# A minibinder on the tryptophan face of CcmA

A tryptophan on a helix marks this site on CcmA, the ATP-binding protein of a heme ABC exporter from Sphingomonas. A phenylalanine and a leucine lie beside it, and a charged loop runs nearby. All structures and binding effects described here came from computer models, and none was measured in an experiment.

Target sequence: MLFSGVSFDLQSGDAAVVTGPNGVGKSSLIRIAASLLAPFEGSVTCDTAQALLTEASALDPDRTLIAALRFWAALDDKPVANTRIARALSALDLNALADIPVRLLSTGQRRRASIARVAASGAPVWLLDEPANGLDTVSIARLETLIAEHRATGGIALVATHLPLAIPHAQEIAL

Starting binder, a 69-residue minibinder: QPLSPEQREAIREFAEALKRAGGGLLIRARPSDDPDEESYIVIAPDGDEERMTAADLEILRVHLLPLLR

Co-folded model of the target and the binder:
Amino acid sequence: MLFSGVSFDLQSGDAAVVTGPNGVGKSSLIRIAASLLAPFEGSVTCDTAQALLTEASALDPDRTLIAALRFWAALDDKPVANTRIARALSALDLNALADIPVRLLSTGQRRRASIARVAASGAPVWLLDEPANGLDTVSIARLETLIAEHRATGGIALVATHLPLAIPHAQEIAL
Amino acid sequence: QPLSPEQREAIREFAEALKRAGGGLLIRARPSDDPDEESYIVIAPDGDEERMTAADLEILRVHLLPLLR
Repeated sequence: MLFSGVSFDLQSGDAAVVTGPNGVGKSSLIRIAASLLAPFEGSVTCDTAQALLTEASALDPDRTLIAALRFWAALDDKPVANTRIARALSALDLNALADIPVRLLSTGQRRRASIARVAASGAPVWLLDEPANGLDTVSIARLETLIAEHRATGGIALVATHLPLAIPHAQEIAL
Repeated sequence: QPLSPEQREAIREFAEALKRAGGGLLIRARPSDDPDEESYIVIAPDGDEERMTAADLEILRVHLLPLLR
């Protein structure tokens, strides 16, 4: 058992930050919230769409960045997918890389691209596992702005991080 | 790392659930001689394809969960 006694409720505009050392169970909590892992005891409810960020990029390395993002955006019925993609690329400073095959992106560029996939999803709930890993200082600031903008429209963020992130008024879940 | 039996079953169940949903999205195992390189092809209704690892499929499942309910 990695942890017990964890309970929280997030409503429109809320964020929670899961903290603790690597290996303590932060990723397991994200996976339980995503319904990818059953809790030993307790329950999870989420009646709205979710987007998940993990260490996996979920972007086909042989496709251009824009083609990979379009594949994901086309999987749902949410409107204005091309507008969401364009905004995500601009927010993460990826416009110049749109036509580059994913395999040619640097580790940091690929991390920003994975965040763009989540931002373009239109999902009200973001489940972010170590989103700041692999980002430089400027890109961390961009991530913080994206989360703030998401919350301002009523979005929810559950963020697992061992790195400092400025997420105002977030519930802290210390593991 | 080879997938556990639980992971393989979860992928099989997900692929069958997608098939039952009838939206035209399909998951096919990608042939590989290397057990550490298990990967999949996700085929969209328009025929577009995306290569995904097992970890990528977990992300896909979360993305598609409302369509599977």

The binder's third strand made backbone hydrogen bonds to target D60 and R63, while its second helix lay across target W72, L52 and L36. Each trial changed the baseline, meaning the best design up to that point. All changes were made in the binder, and target residues are labelled as such.

## The helix, the strand and their surroundings

In trial 1, L25->P + E49->Q + D56->G + L64->E was predicted to weaken binding greatly, and the starting design stayed. L25 had packed on target L75, E49 had bonded through its backbone to target R63, and D56 had hydrogen-bonded to the backbone of target A58. L64 had only grazed target L75. The variant could not be placed reliably. Glycine removes the bonding side chain and tends to loosen a helix, but any of the changes could have contributed.

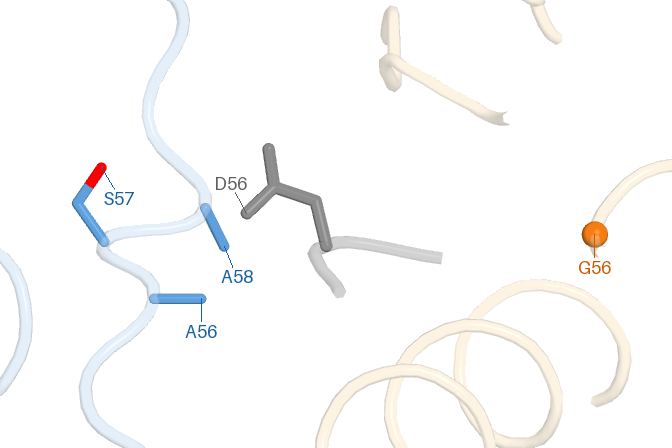
D56->G overlaid on the baseline pose near target A56, S57 and A58, with the old side chain gray, the new one orange and target residues blue. Only one of the repeated predictions is pictured each time, with dashes for its possible hydrogen bonds; the text follows the consensus of the predictions, so the two can differ.

Trial 2, E58->D, made for an essentially unchanged binder in the model and was not kept. The shorter acid on the helix still formed a salt bridge with target R31 and packed on target L36, suggesting that either length could serve.

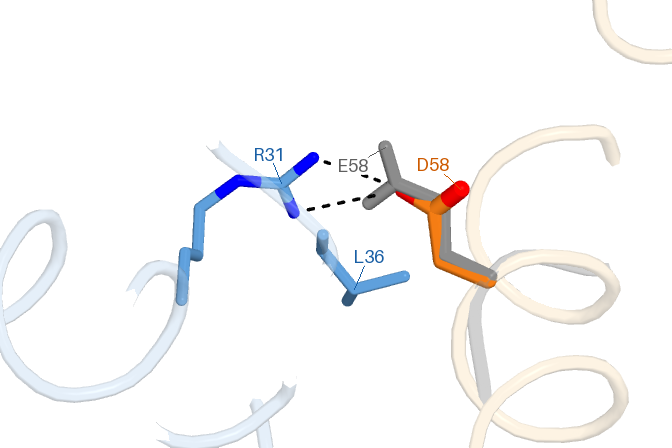
E58->D beside target R31 and L36.

In terms of predicted binding, I43->T in trial 3 was an improvement, and it entered the baseline. Neither residue at this second-strand position touched the target steadily, so the contacts did not explain the gain.

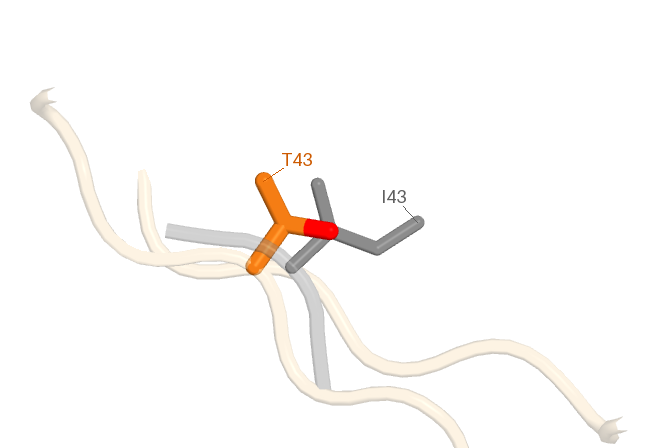
I43->T, with no target residue close enough to be drawn.

With D48->F + E49->M + I59->L + L65->E in trial 4, binding was expected to decrease sharply, and the set was dropped. No dependable pose emerged. Phenylalanine could not supply the salt bridge from D48 to target R63, and leucine reshaped a helix side chain that had packed on target L52, A56, A58 and W72. E49 had bonded through its backbone and L65 had hardly reached target S35, making them less obvious suspects, though no change was isolated.

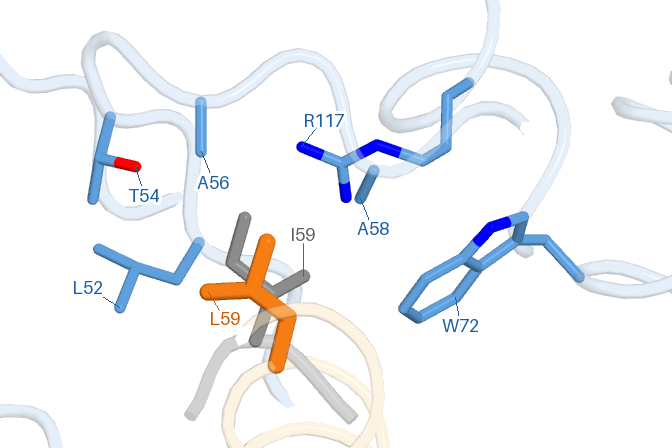
I59->L among target L52, A56, A58 and W72.

Taking on L25->D + R51->H + I59->Q + V62->D in trial 5 brought a large predicted loss of binding, so the baseline stood. Polar groups replaced the hydrocarbons of L25, I59 and V62, the last of which had rested on target A34, L36, Q50 and L52. Histidine also displaced an arginine that had paired with target D60 and D62. The model found no convincing complex, plausibly because burying polar groups on greasy surfaces costs them their water.

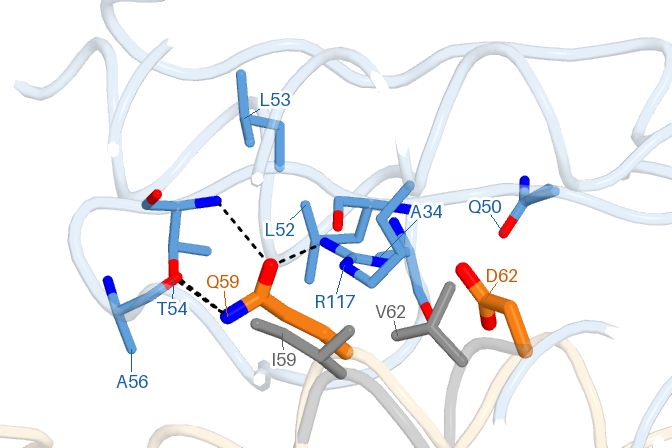
I59->Q + V62->D near target A34, Q50, L52 and A56.

## The strand beside target D60 and R63

In trial 6, the E50->D variant roughly preserved the modelled interaction and was not adopted. Aspartate lost the hydrogen bond to the backbone of target D60 but kept the salt bridge with target R63 and the packing on target D60 and F71. The lost bond seemed to matter little, and either acid left a negative charge close to target D60.

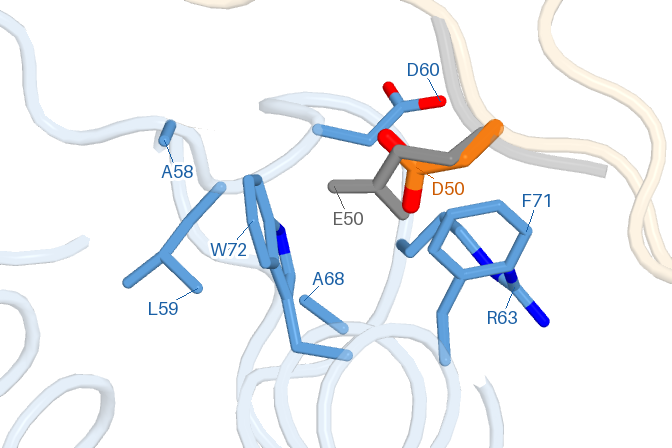
E50->D near target D60, R63 and F71.

Trial 7, E49->H + R69->Q, was predicted to leave binding about as it was, and the baseline remained. Histidine kept the bond to target R63, as suits a contact made by the main chain. At the binder's tail, glutamine gave up the arginine's hydrogen bond to the backbone of target C46, with no evident net cost.

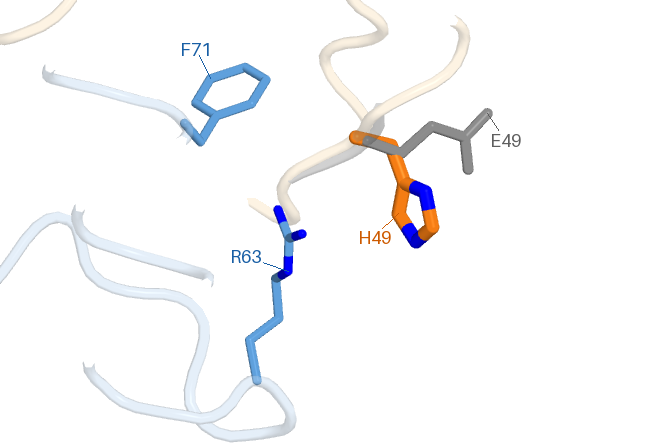
E49->H near target R63 and F71.

## The helix across target W72

Trial 8, D46->Q + E58->K + L60->R + L65->V, made for a much worse binder in the model and was discarded. D46 and L65 had made little or no contact. Lysine, however, put a positive charge where E58 had paired with target R31, and arginine put another where L60 had packed on target W72. Repulsion and charge burial were plausible causes, but there was no trustworthy pose in which to check them.

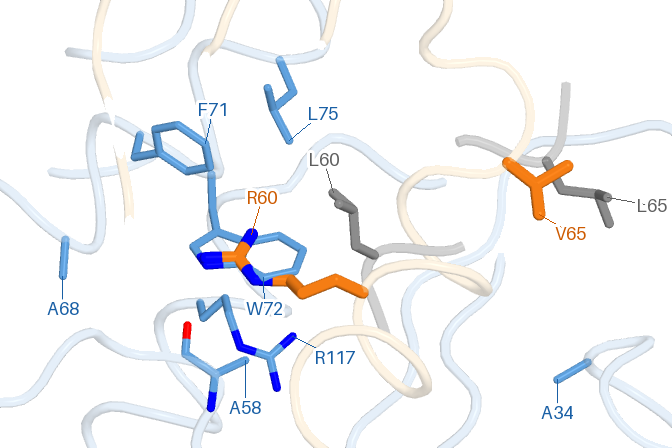
L60->R + L65->V overlaid on the baseline pose near target A34, F71, W72 and L75.

For predicted binding, I59->W in trial 9 was a long step backward, and isoleucine stayed. It had fitted among target L52, A56, A58 and W72, whereas the tryptophan variant found no settled position. Since this change came alone, the likely lesson was that the space could not hold so large a ring system.

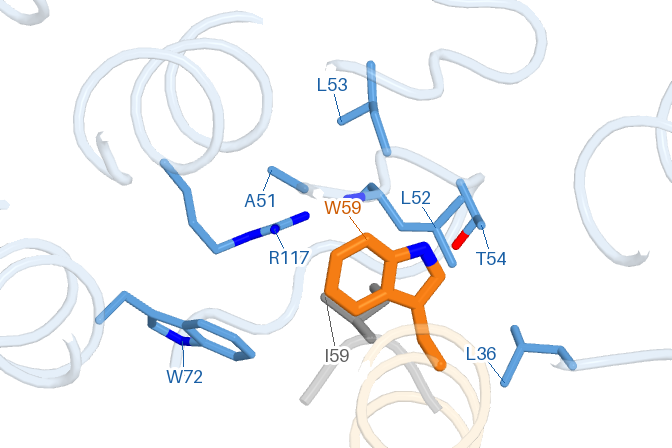
I59->W overlaid on the baseline pose near target L52, T54, W72 and R117.

With V42->W + A55->D + E58->D + L60->Y in trial 10, binding was expected to fall steeply, and nothing was carried forward. Bulky rings replaced V42, against target F71, and L60, against target W72, while an acid replaced an alanine that had brushed target A56. The complex could not be modelled with confidence. E58->D had been tolerated alone, so crowding or the new charge was the likelier trouble.

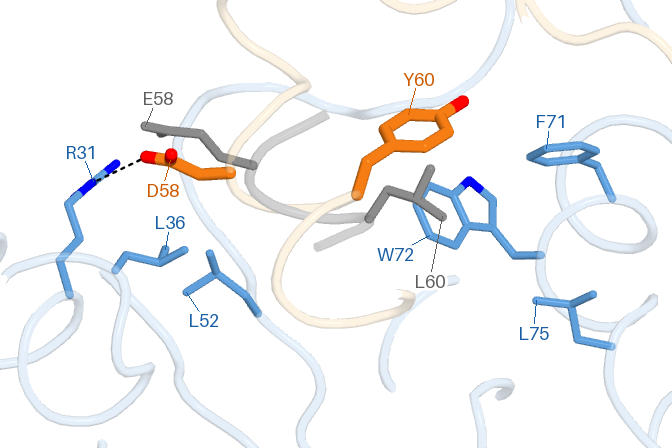
E58->D + L60->Y near target R31, L36, W72 and L75.

## The loops and the edges of the aromatic patch

When the binder took on D46->N + E50->D in trial 11, predicted binding improved, and both changes joined the baseline. N46, in a loop, lightly touched target A74, where aspartate had made no steady contact. D50 still packed on target D60 and F71, but lacked the glutamate's hydrogen bond and its salt bridge with target R63. Because E50->D alone had been neutral, the gain probably came from D46->N or from the pairing, although the contacts offered little explanation.

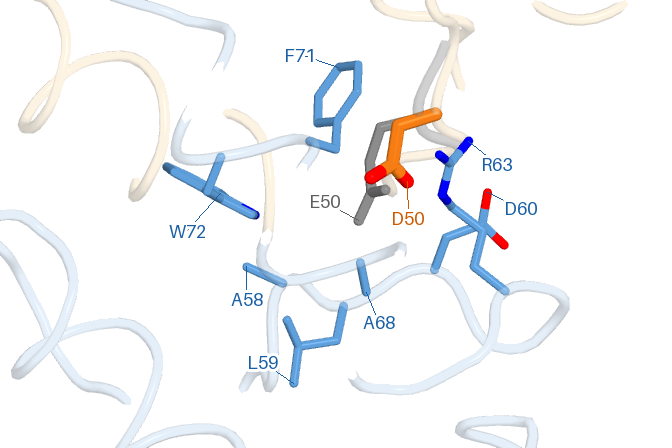
E50->D, shown with target D60, R63 and F71.

In trial 12, the K19->R + G23->T + L25->I + I59->V variant had a stronger modelled interaction and became the baseline. Positions 19 and 23 had no steady target contact before or after, and I25 packed on target L75 as leucine had. V59 kept target A58 and W72 but no longer reached target L52 or A56, while R61 gained packing on target L36. A smaller branched side chain may have let the helix settle, but the credit could not be assigned to one change.

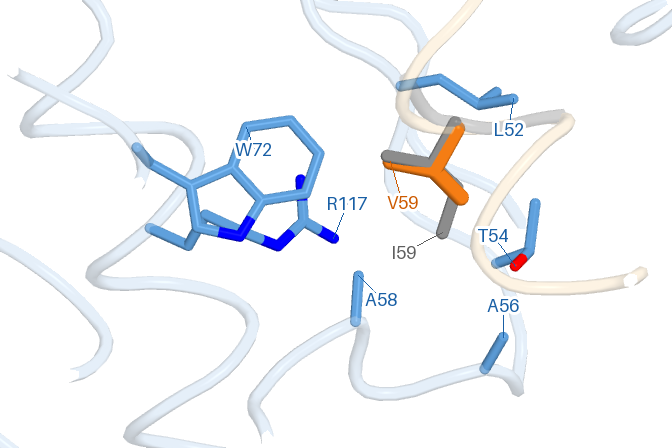
I59->V among target L52, A56, A58 and W72.

Trial 13, D50->K + D56->N + R61->F + H63->Y, was predicted to weaken binding and was set aside. K50 gained a hydrogen bond to the backbone of target A58, and N56 and F61 kept their predecessors' contacts. Y63 retained the histidine's packing on target W72 and L75 and its bond to target D76, adding a bond to the backbone of target W72 and packing on target D76 and S121. Elsewhere, R51 lost its backbone bond to target D60 and its salt bridge with target D62, and M52 left target F71. The new contacts apparently did not repay this loosening of the strand.

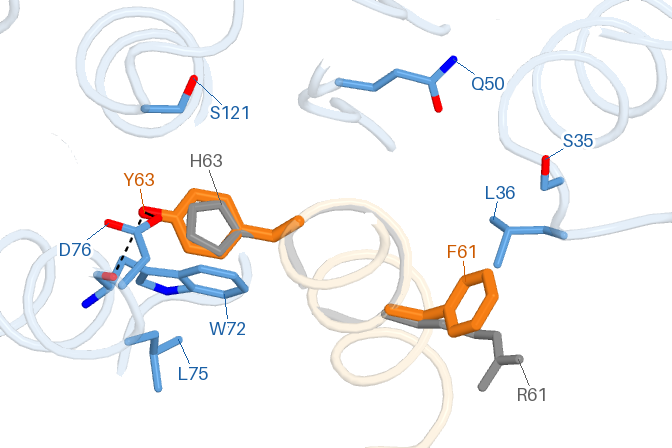
R61->F + H63->Y near target L36, W72, L75 and D76.

## The acidic positions

Trial 14, D56->E + L60->I, made for a worse binder by prediction and was not retained. E56 still bonded to and packed on target A58, I60 touched target L75 as well as W72, and V59 reached target L52. These contacts did not account for the decline. One possible cost was that isoleucine favors a helix less than leucine does.

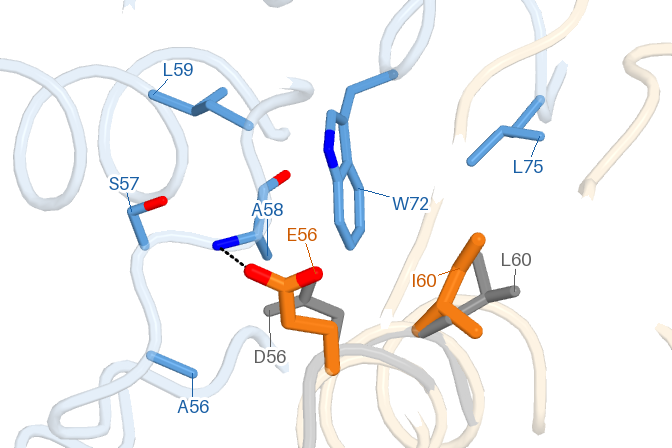
D56->E + L60->I near target A58, W72 and L75.

In terms of modelled binding, N46->L + E58->N in trial 15 was a step back, leaving the baseline in place. L46 lost the light touch on target A74. N58 still packed on target L36 but had no salt bridge with target R31, and the bridge from D48 to target R63 also vanished. Since the similarly sized aspartate had been tolerated at 58, the missing charge was a reasonable suspect, though L46 may have shared the blame.

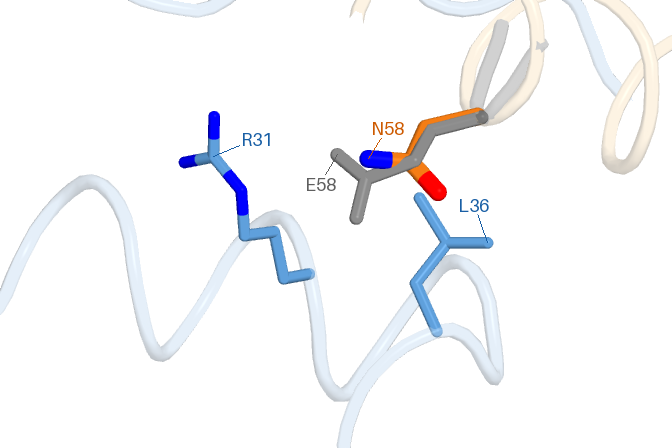
E58->N beside target R31 and L36.

With D50->A in trial 16, binding was expected to stay about level, and aspartate was kept. Alanine still packed on target F71, while both the packing on target D60 and the nearby like charge disappeared. Those effects may have offset each other, and an acid seemed unnecessary here.

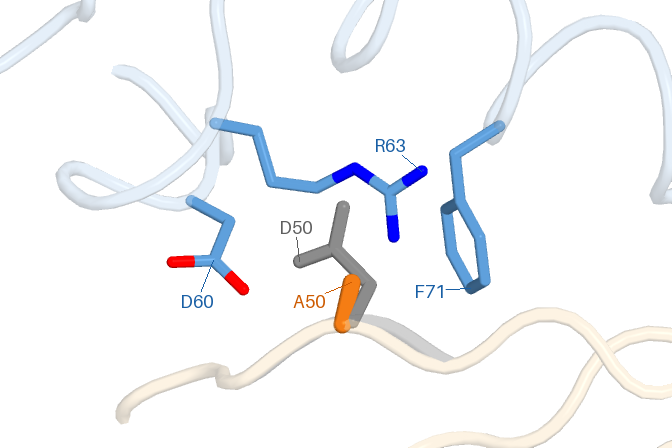
D50->A near target D60, R63 and F71.

## The interface as a whole

The best design came from trial 12 and carried K19->R + G23->T + L25->I + I43->T + D46->N + E50->D + I59->V. It was predicted to bind far better than the starting design, with a confidently modelled interface.

Final binder: QPLSPEQREAIREFAEALRRAGTGILIRARPSDDPDEESYIVTAPNGDEDRMTAADLEVLRVHLLPLLR

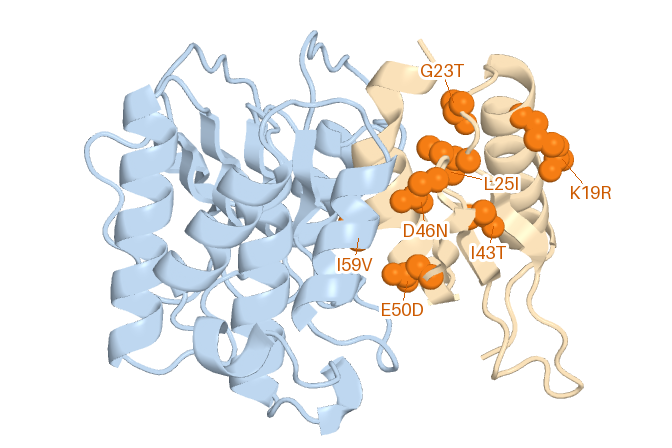
The final complex, with the target pale blue, the binder pale orange and side chains that differ from the start as orange spheres.

The predictions favored moderately sized nonpolar side chains over the target's hydrophobic surface. Binder V42, A44 and M52 covered target F71, M52, V59 and L60 met target W72, and I25 met target L75. V62 rested on target A34, L36 and L52, while H63 combined packing on target W72 and L75 with a hydrogen bond to target D76.

Around this core, they favored an acid at 58 for target R31, D48 for target R63, R51 for target D62, and D56 for the backbone of target A58. Binder positions 49 and 51 held the strand through backbone bonds, and the side chains at 49 and 50 allowed some latitude.

The clearest thing to avoid was tryptophan at 59. With less certainty, since the changes came in groups, the predictions also disfavored polar or charged groups in the hydrophobic core, large rings at 42 and 60, loss of the acid at 58, and extra contacts gained at the expense of the strand.